# Mutating a minibinder against a DinB-like protein

The target was a DinB-like domain-containing protein from Actinomycetota.

Target sequence: MWSPLEYACHVRDVCRIFRGRLEMMLREDDPVFPNWDQDEAAVEDAYNAQDPETVGRQFADEAQATAAAFDAVKSGEWDRTGRRGDGKDFTISSFARYFLHDIEHHLKDAEPARR

Starting binder sequence: MLEEKIKNLVENDLGELKDFIKEKLKNKEYEDLIKVLEYIKKLAEEKPSKAVAGYAEFMAPMVNYFREEQPEDFIEALGKFTADEMIEFLKERI

Modelled complex:
Amino acid sequence: MWSPLEYACHVRDVCRIFRGRLEMMLREDDPVFPNWDQDEAAVEDAYNAQDPETVGRQFADEAQATAAAFDAVKSGEWDRTGRRGDGKDFTISSFARYFLHDIEHHLKDAEPARR
Amino acid sequence: MLEEKIKNLVENDLGELKDFIKEKLKNKEYEDLIKVLEYIKKLAEEKPSKAVAGYAEFMAPMVNYFREEQPEDFIEALGKFTADEMIEFLKERI
């Protein structure tokens, strides 16, 4: 179960990774995304030890870059595709919905809070 | 009309949306910000890429405002990322 700080680190990194995947789908024809393990990243990058001030600034910067990238997608591009390494298919439209639900599902899919 | 302004900002003018959000936060006009979040949720069904853009643009100034101006609430704000979570967070402060 992630603290507010760890969850902010996660969303910062999701913004960066998912922006990269969006850019791949715009640049390439049906790309396969590099693997990214969000639980492994949380441990390897020691999310719970990061500085809240620094994380807040990084989060805001990544969120702003992600906003600009998704805003720039043209309506003719919504159907461009990409795939995860496990074979799950996306259009840019379904990827955007997945992005919104991924953040929400992290909170809801976790076991009840442990102390 | 406020509703038409919000629609235009979210869909067509993300830079101006950012400034709108900053001003509403500074003036503690959270009801208007809740309307922005509600519109973004609605937009997600039809234009999910635009909804992500609006949502991401909302998160940045919100986190920065609480970090810089309302530090007693910053850590709590830092953990609010879904539209529903942000709406509830703002409602509690009206």

All structures and binding effects here were computed, not measured, and may be mistaken.

## Trial 1: E57M and T82R

Binder Glu57, in helix 4, grazed target Ala67, while loop residue Thr82 lay against target Glu104. As a result of E57M and T82R, predicted affinity increased, and the variant became the incumbent. Met57 packed against Ala67, a plausibly better match for that methyl group. Arg82 hydrogen-bonded to the Glu104 backbone and reached target Leu107, despite the nearby positive charge of target Lys108. Either mutation could have supplied the gain.

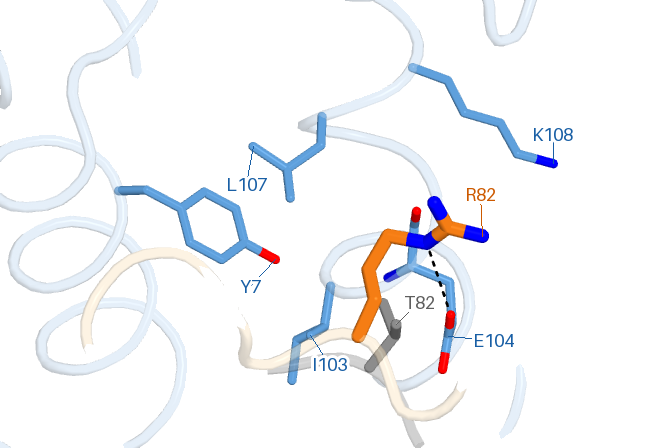
T82R, with the old side chain gray, the new one orange, and target residues including Glu104, Leu107 and Lys108 blue. Here and below, any dashes link polar atoms that lie close in one sampled model; the text follows the consensus of the predictions, so the two can differ.

## Trial 2: E45D and K50N

Binder Glu45, in helix 3, made a backbone hydrogen bond with target Arg97; Lys50, in helix 4, held target Asp71 by a salt bridge and a hydrogen bond. Under E45D and K50N, the modelled interface became much weaker. Asp45 scarcely reached Arg97, and Asn50 had no lasting partner. The short, neutral asparagine probably could not replace lysine's charge pairing, though both losses may have mattered.

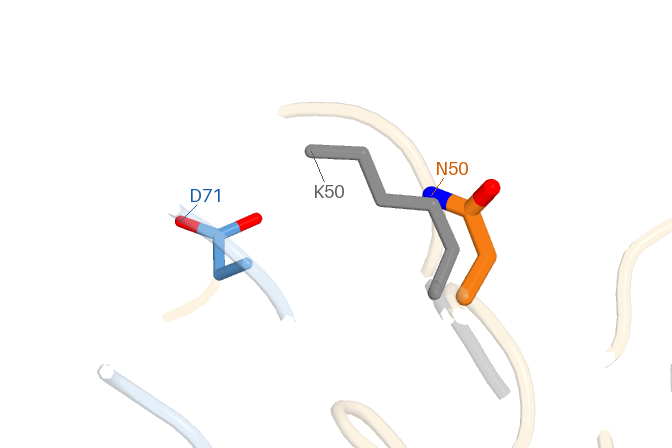
K50N beside target Asp71.

## Trial 3: A53T and L78R

Binder Ala53, in helix 4, nestled against target Ala67, Phe70 and Asp71; Leu78, in helix 5, covered target Pro4, Leu5 and Ala8. Versus the incumbent, the variant was predicted to be a far weaker binder. It could not be placed reliably on the target. Crowding at position 53 or charge on a nonpolar patch were both plausible causes.

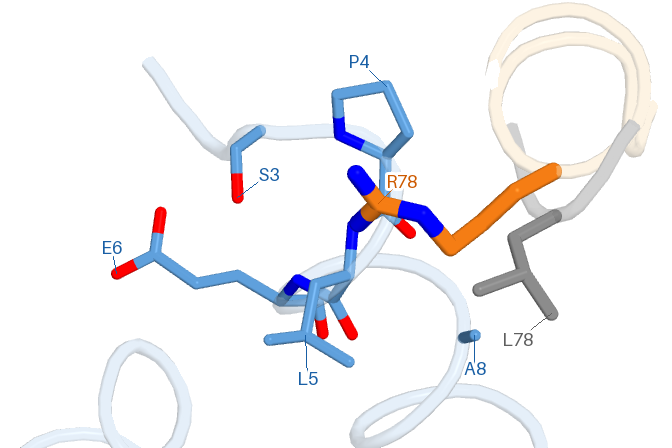
L78R, laid onto the incumbent's pose, near target Pro4, Leu5 and Ala8.

## Trial 4: V52I and R82T

Binder Val52, in helix 4, sat among target Phe70, Ala96, Phe99 and Leu100; Arg82 engaged target Glu104 and Leu107. The variant showed a large loss in computed affinity. Ile52 kept the same neighbours, while Thr82 lost the hydrogen bond and the Leu107 contact. Isoleucine's extra carbon may have strained a filled pocket, but its effect could not be separated from the reversion's.

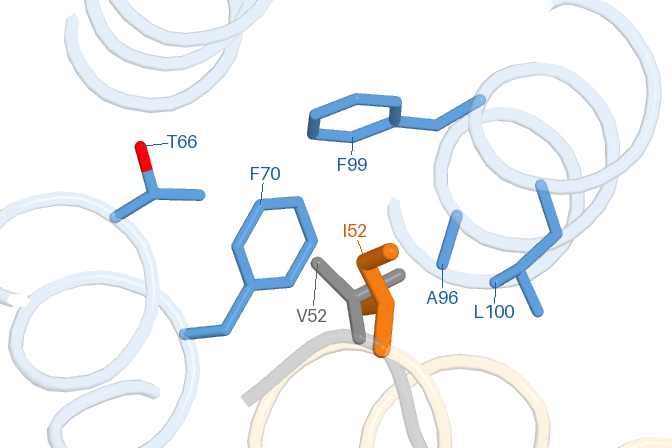
V52I among target Phe70, Ala96, Phe99 and Leu100.

## Trial 5: L14F and R67M

Binder Leu14, in helix 2, touched target Ala67 and Asp71; Arg67, in helix 4, formed a salt bridge with target Glu53 and lay along Gly56 and Arg57. Placed in the incumbent, L14F and R67M shifted predicted binding sharply for the worse. Phe14 kept leucine's partners, but Met67 lost the salt bridge, a likely cost. Binder Leu78 also slipped off target Pro4 and Leu5.

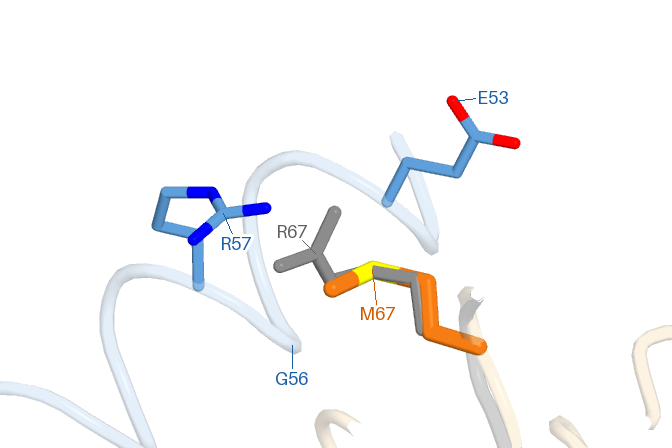
R67M near target Glu53, Gly56 and Arg57.

## Trial 6: A53L and R67K

These mutations enlarged binder Ala53, beside target Phe70, and replaced Arg67, the partner of target Glu53. Predicted affinity was flagged as far down. No dependable binding geometry emerged. Since lysine preserved the charge, leucine's bulk seemed the likelier cause, though neither was tested alone.

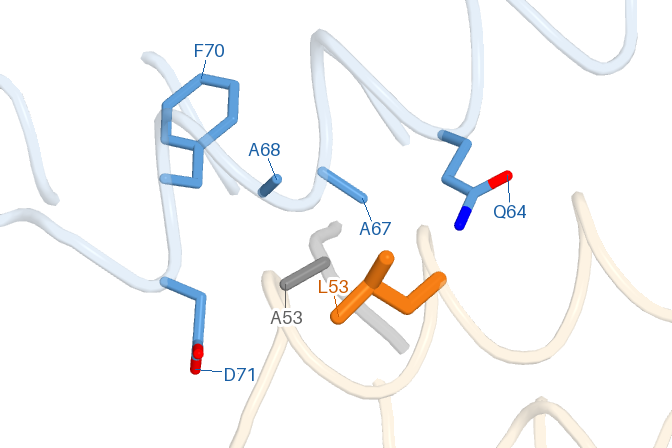
A53L beside target Ala67, Phe70 and Asp71.

## Trial 7: A60L and R82D

Binder Ala60, in helix 4, faced the target's own Ala60, and Arg82 bonded to target Glu104. As a result of A60L and R82D, expected affinity fell steeply. The binder's placement became uncertain. Leucine may have wedged the helices apart, and aspartate may have repelled Glu104.

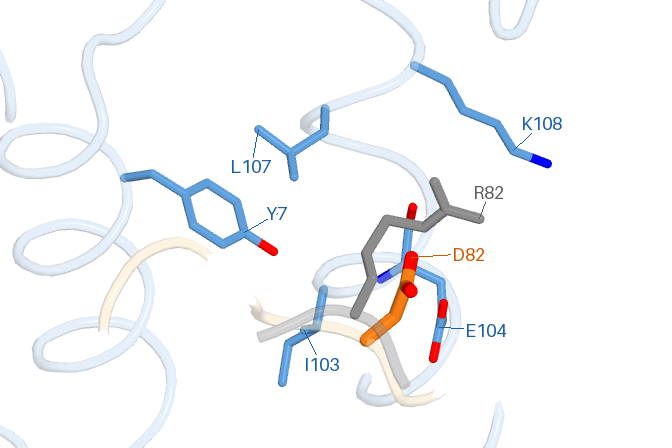
R82D, superimposed on the incumbent's pose, near target Glu104 and Lys108.

## Trial 8: M57I and L78I

Binder Met57 rested on target Ala67, and Leu78 on target Pro4, Leu5 and Ala8. Under M57I and L78I, the predicted interface became weaker. Ile57 added target Gln64, while Ile78 lost Pro4. Isoleucine branches close to the backbone, which perhaps suited one or both helical sites less well.

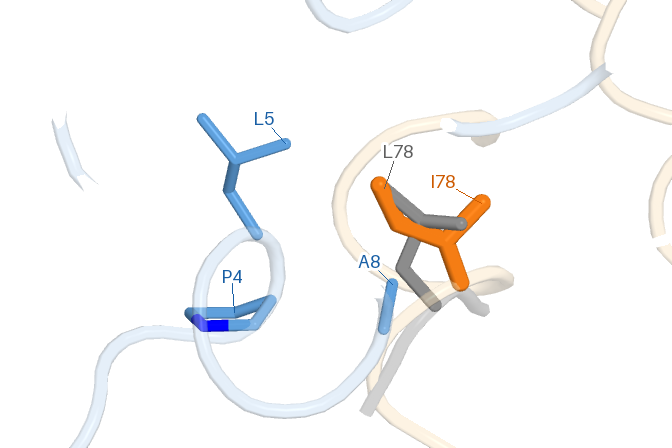
L78I against target Pro4, Leu5 and Ala8.

## Trial 9: K18H and Y55V

Binder Lys18, in helix 2, hydrogen-bonded to target Gln64; Tyr55, in helix 4, leaned on target Ile103. Versus the incumbent, the variant was expected to be the weaker binder. His18 only brushed Gln64, and Val55 only skimmed target Leu100. Both replacements probably lacked the reach of the originals.

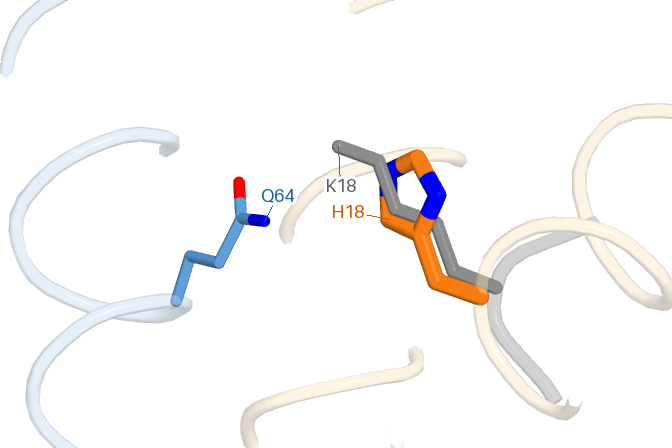
K18H beside target Gln64.

## Trial 10: K18Y and G54A

Binder Lys18 bonded to target Gln64, whereas Gly54, in helix 4, had no persistent target contact. The variant showed essentially no change in computed affinity, and the incumbent stayed. Tyr18 packed against Gln64, perhaps compensating for the lost hydrogen bond, and Ala54 remained unengaged.

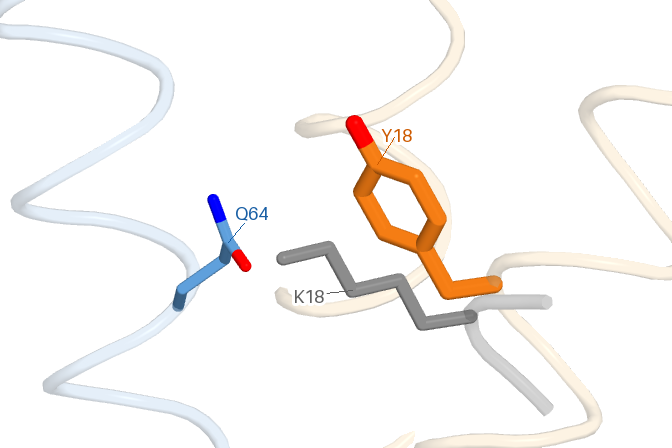
K18Y beside target Gln64.

## Trial 11: L14P and R67E

Binder Leu14 touched target Ala67 and Asp71, and Arg67 paired with target Glu53. Introduced into the incumbent, L14P and R67E shifted modelled binding very unfavorably. The complex had no trustworthy arrangement. Proline could have disrupted helix 2, and glutamate could have turned attraction to Glu53 into repulsion.

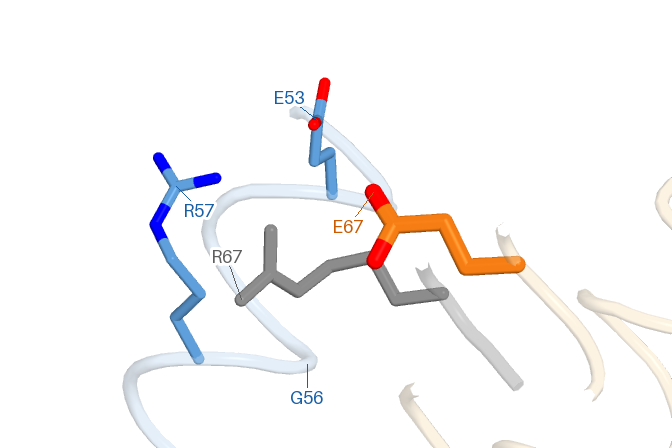
R67E near target Glu53, Gly56 and Arg57.

## Trial 12: A53G and M57I

Binder Ala53 and Met57 both met target Ala67, with Ala53 also touching target Phe70 and Asp71. With A53G and M57I, predicted affinity registered a drop. Ile57 again added target Gln64, but Gly53 kept only a faint contact with Ala67. Nearby, binder Ser49 lost its hydrogen bond and Lys50 its salt bridge, suggesting that alanine's methyl group had helped seat this end of helix 4.

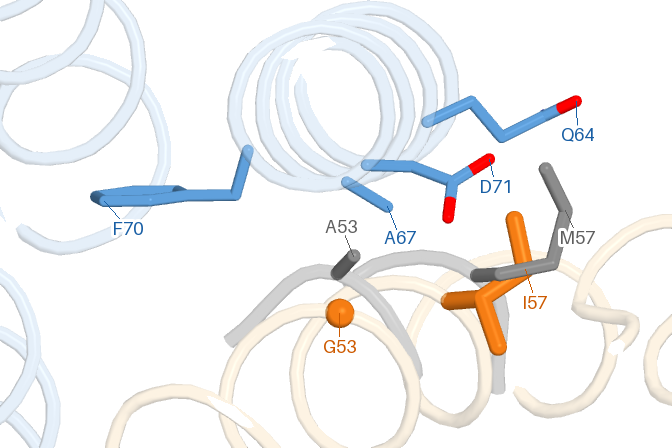
A53G and M57I facing target Gln64, Ala67, Phe70 and Asp71.

## Trial 13: A53W and V63P

Binder Ala53 abutted target Phe70, and Val63, farther along helix 4, lay over target Gly56 and Phe59. As a result of A53W and V63P, computed affinity decreased greatly. The binder found no well-defined position. Tryptophan probably overfilled its site, and proline may have distorted the main contact helix.

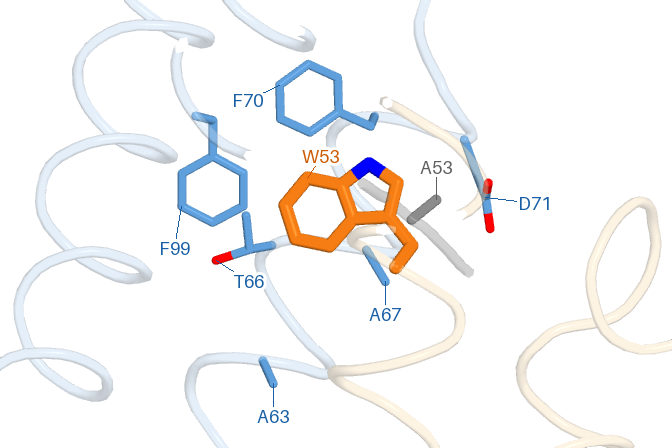
A53W among target Ala67, Phe70, Asp71 and Phe99.

## Trial 14: L14K and M59W

Binder Leu14 contacted target Ala67 and Asp71; Met59, in helix 4, touched target Phe59. Under L14K and M59W, the predicted interface became far weaker. Lys14 left Ala67 but gained a salt bridge to Asp71, and Trp59 spread across target Val11, Phe59, Ala63 and Ile103. However, binder Lys18 and Ser49 lost their hydrogen bonds, so the new contacts may have come at the expense of overall fit.

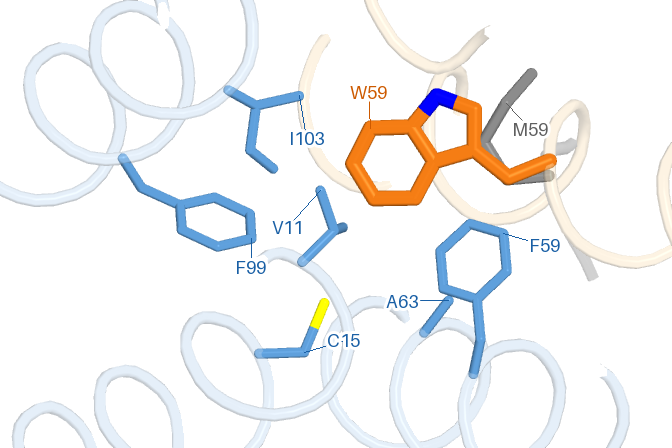
M59W among target Val11, Phe59, Ala63 and Ile103.

## Trial 15: K47N and S49T

Binder Lys47, in a loop, lay against target Trp78; Ser49, early in helix 4, hydrogen-bonded to the backbone of target Phe70. Versus the incumbent, the variant was predicted to be the stronger binder, and replaced it. Asn47 kept the Trp78 contact, and binder Pro48 gained one. Thr49 hydrogen-bonded to Trp78 and packed against target Phe70 and Val73. Its added methyl group plausibly filled this nonpolar corner, although Asn47 may have contributed.

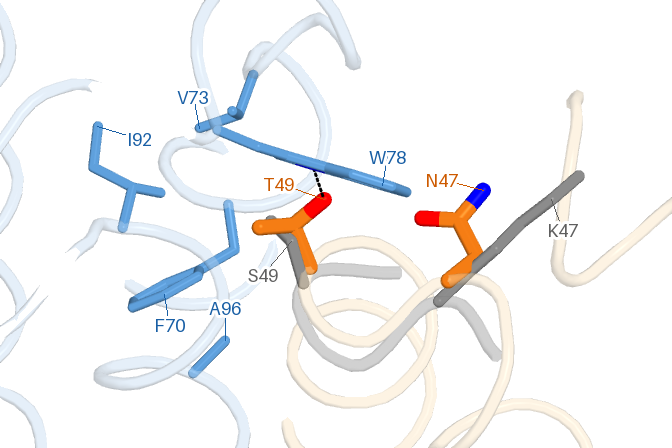
S49T and K47N near target Phe70, Val73 and Trp78.

## Trial 16: T49V and A56L

Binder Thr49 engaged target Phe70, Val73 and Trp78; Ala56, in helix 4, met target Ala63, Thr66 and Ala67. The variant showed about the same computed affinity and was not kept. Val49 lost the hydrogen bond but packed against target Phe70, Trp78 and Ile92. Leu56 additionally reached target Phe99, apparently finding room for its bulk.

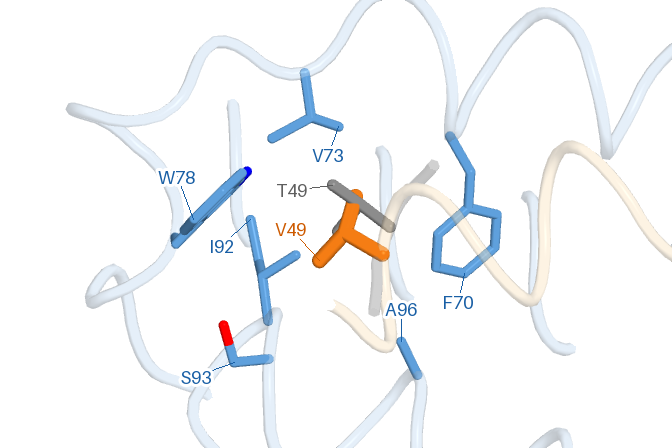
T49V near target Phe70, Trp78 and Ile92.

## Trial 17: T49V and E85D

Binder Thr49 bonded to target Trp78, while Glu85, in helix 6, had no stable partner on the target. Placed in the incumbent, T49V and E85D left predicted binding roughly where it was, and were not adopted. Asp85 stayed unengaged. Val49 touched target Phe70, Val73, Trp78 and Ile92, packing that may have offset the missing hydroxyl.

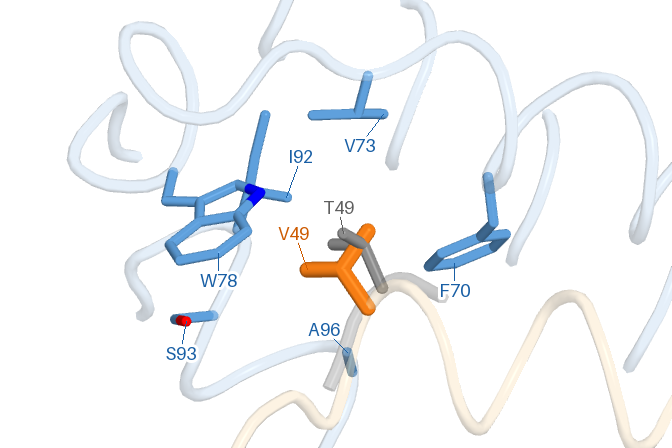
T49V among target Phe70, Val73, Trp78 and Ile92.

## Trial 18: T49V and R82S

Binder Thr49 and Arg82 hydrogen-bonded to target Trp78 and Glu104, respectively. With T49V and R82S, predicted affinity read essentially flat, and the incumbent stayed. Val49 packed as before, and Ser82 touched Glu104 without bonding to its backbone. Neither hydrogen bond therefore appeared indispensable.

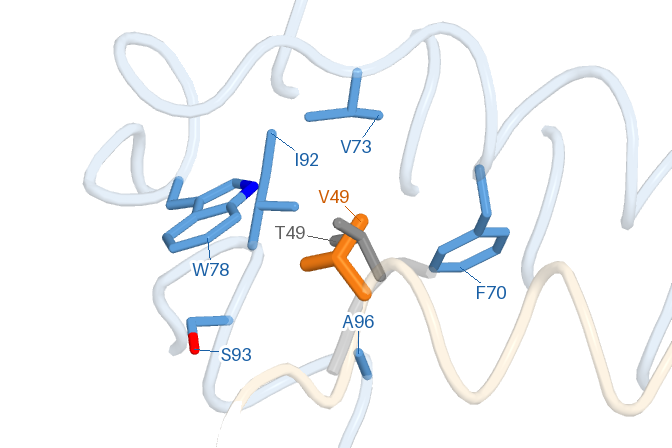
T49V beside target Val73, Trp78 and Ile92.

## What the target favored

The best design came from trial 15 and carried K47N, S49T, E57M and T82R. It was predicted to bind far better than the starting design, with a confidently modelled interface.

Final binder sequence: MLEEKIKNLVENDLGELKDFIKEKLKNKEYEDLIKVLEYIKKLAEENPTKAVAGYAMFMAPMVNYFREEQPEDFIEALGKFRADEMIEFLKERI

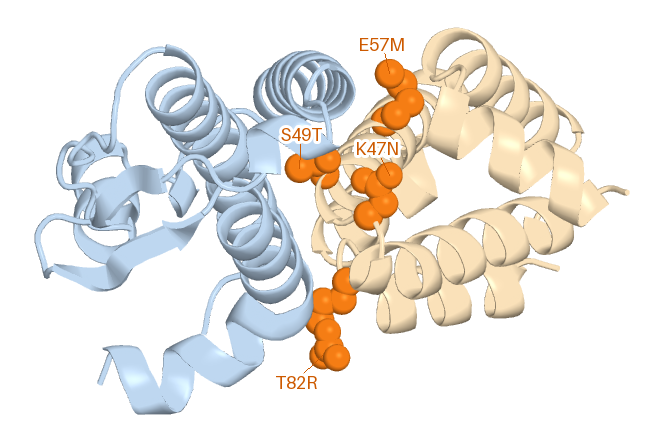
The final complex, with the target pale blue, the binder pale orange, and side chains that differ from the start as orange spheres.

Binder helix 4 carried most of the interface. Because mutations came in pairs, its individual preferences remained inferences. The predictions favored closely fitted side chains around target Phe70: threonine or valine at binder position 49, valine at 52 and alanine at 53, where variants with larger or smaller residues all fared worse. They also favored a salt bridge toward each end of the helix, from Lys50 to target Asp71 and from Arg67 to target Glu53.

Around this core, the predictions supported keeping binder Leu14, Tyr55, Met57, Met59, Ala60, Val63 and Leu78 for nonpolar packing. They tolerated tyrosine at 18, leucine at 56 and serine at 82. They argued against bulk at 53, 59 or 60, proline within the contact helices, positive charge at 14 or 78, and acidic residues facing target Glu53 or Glu104. Extra contacts alone did not ensure stronger predicted binding.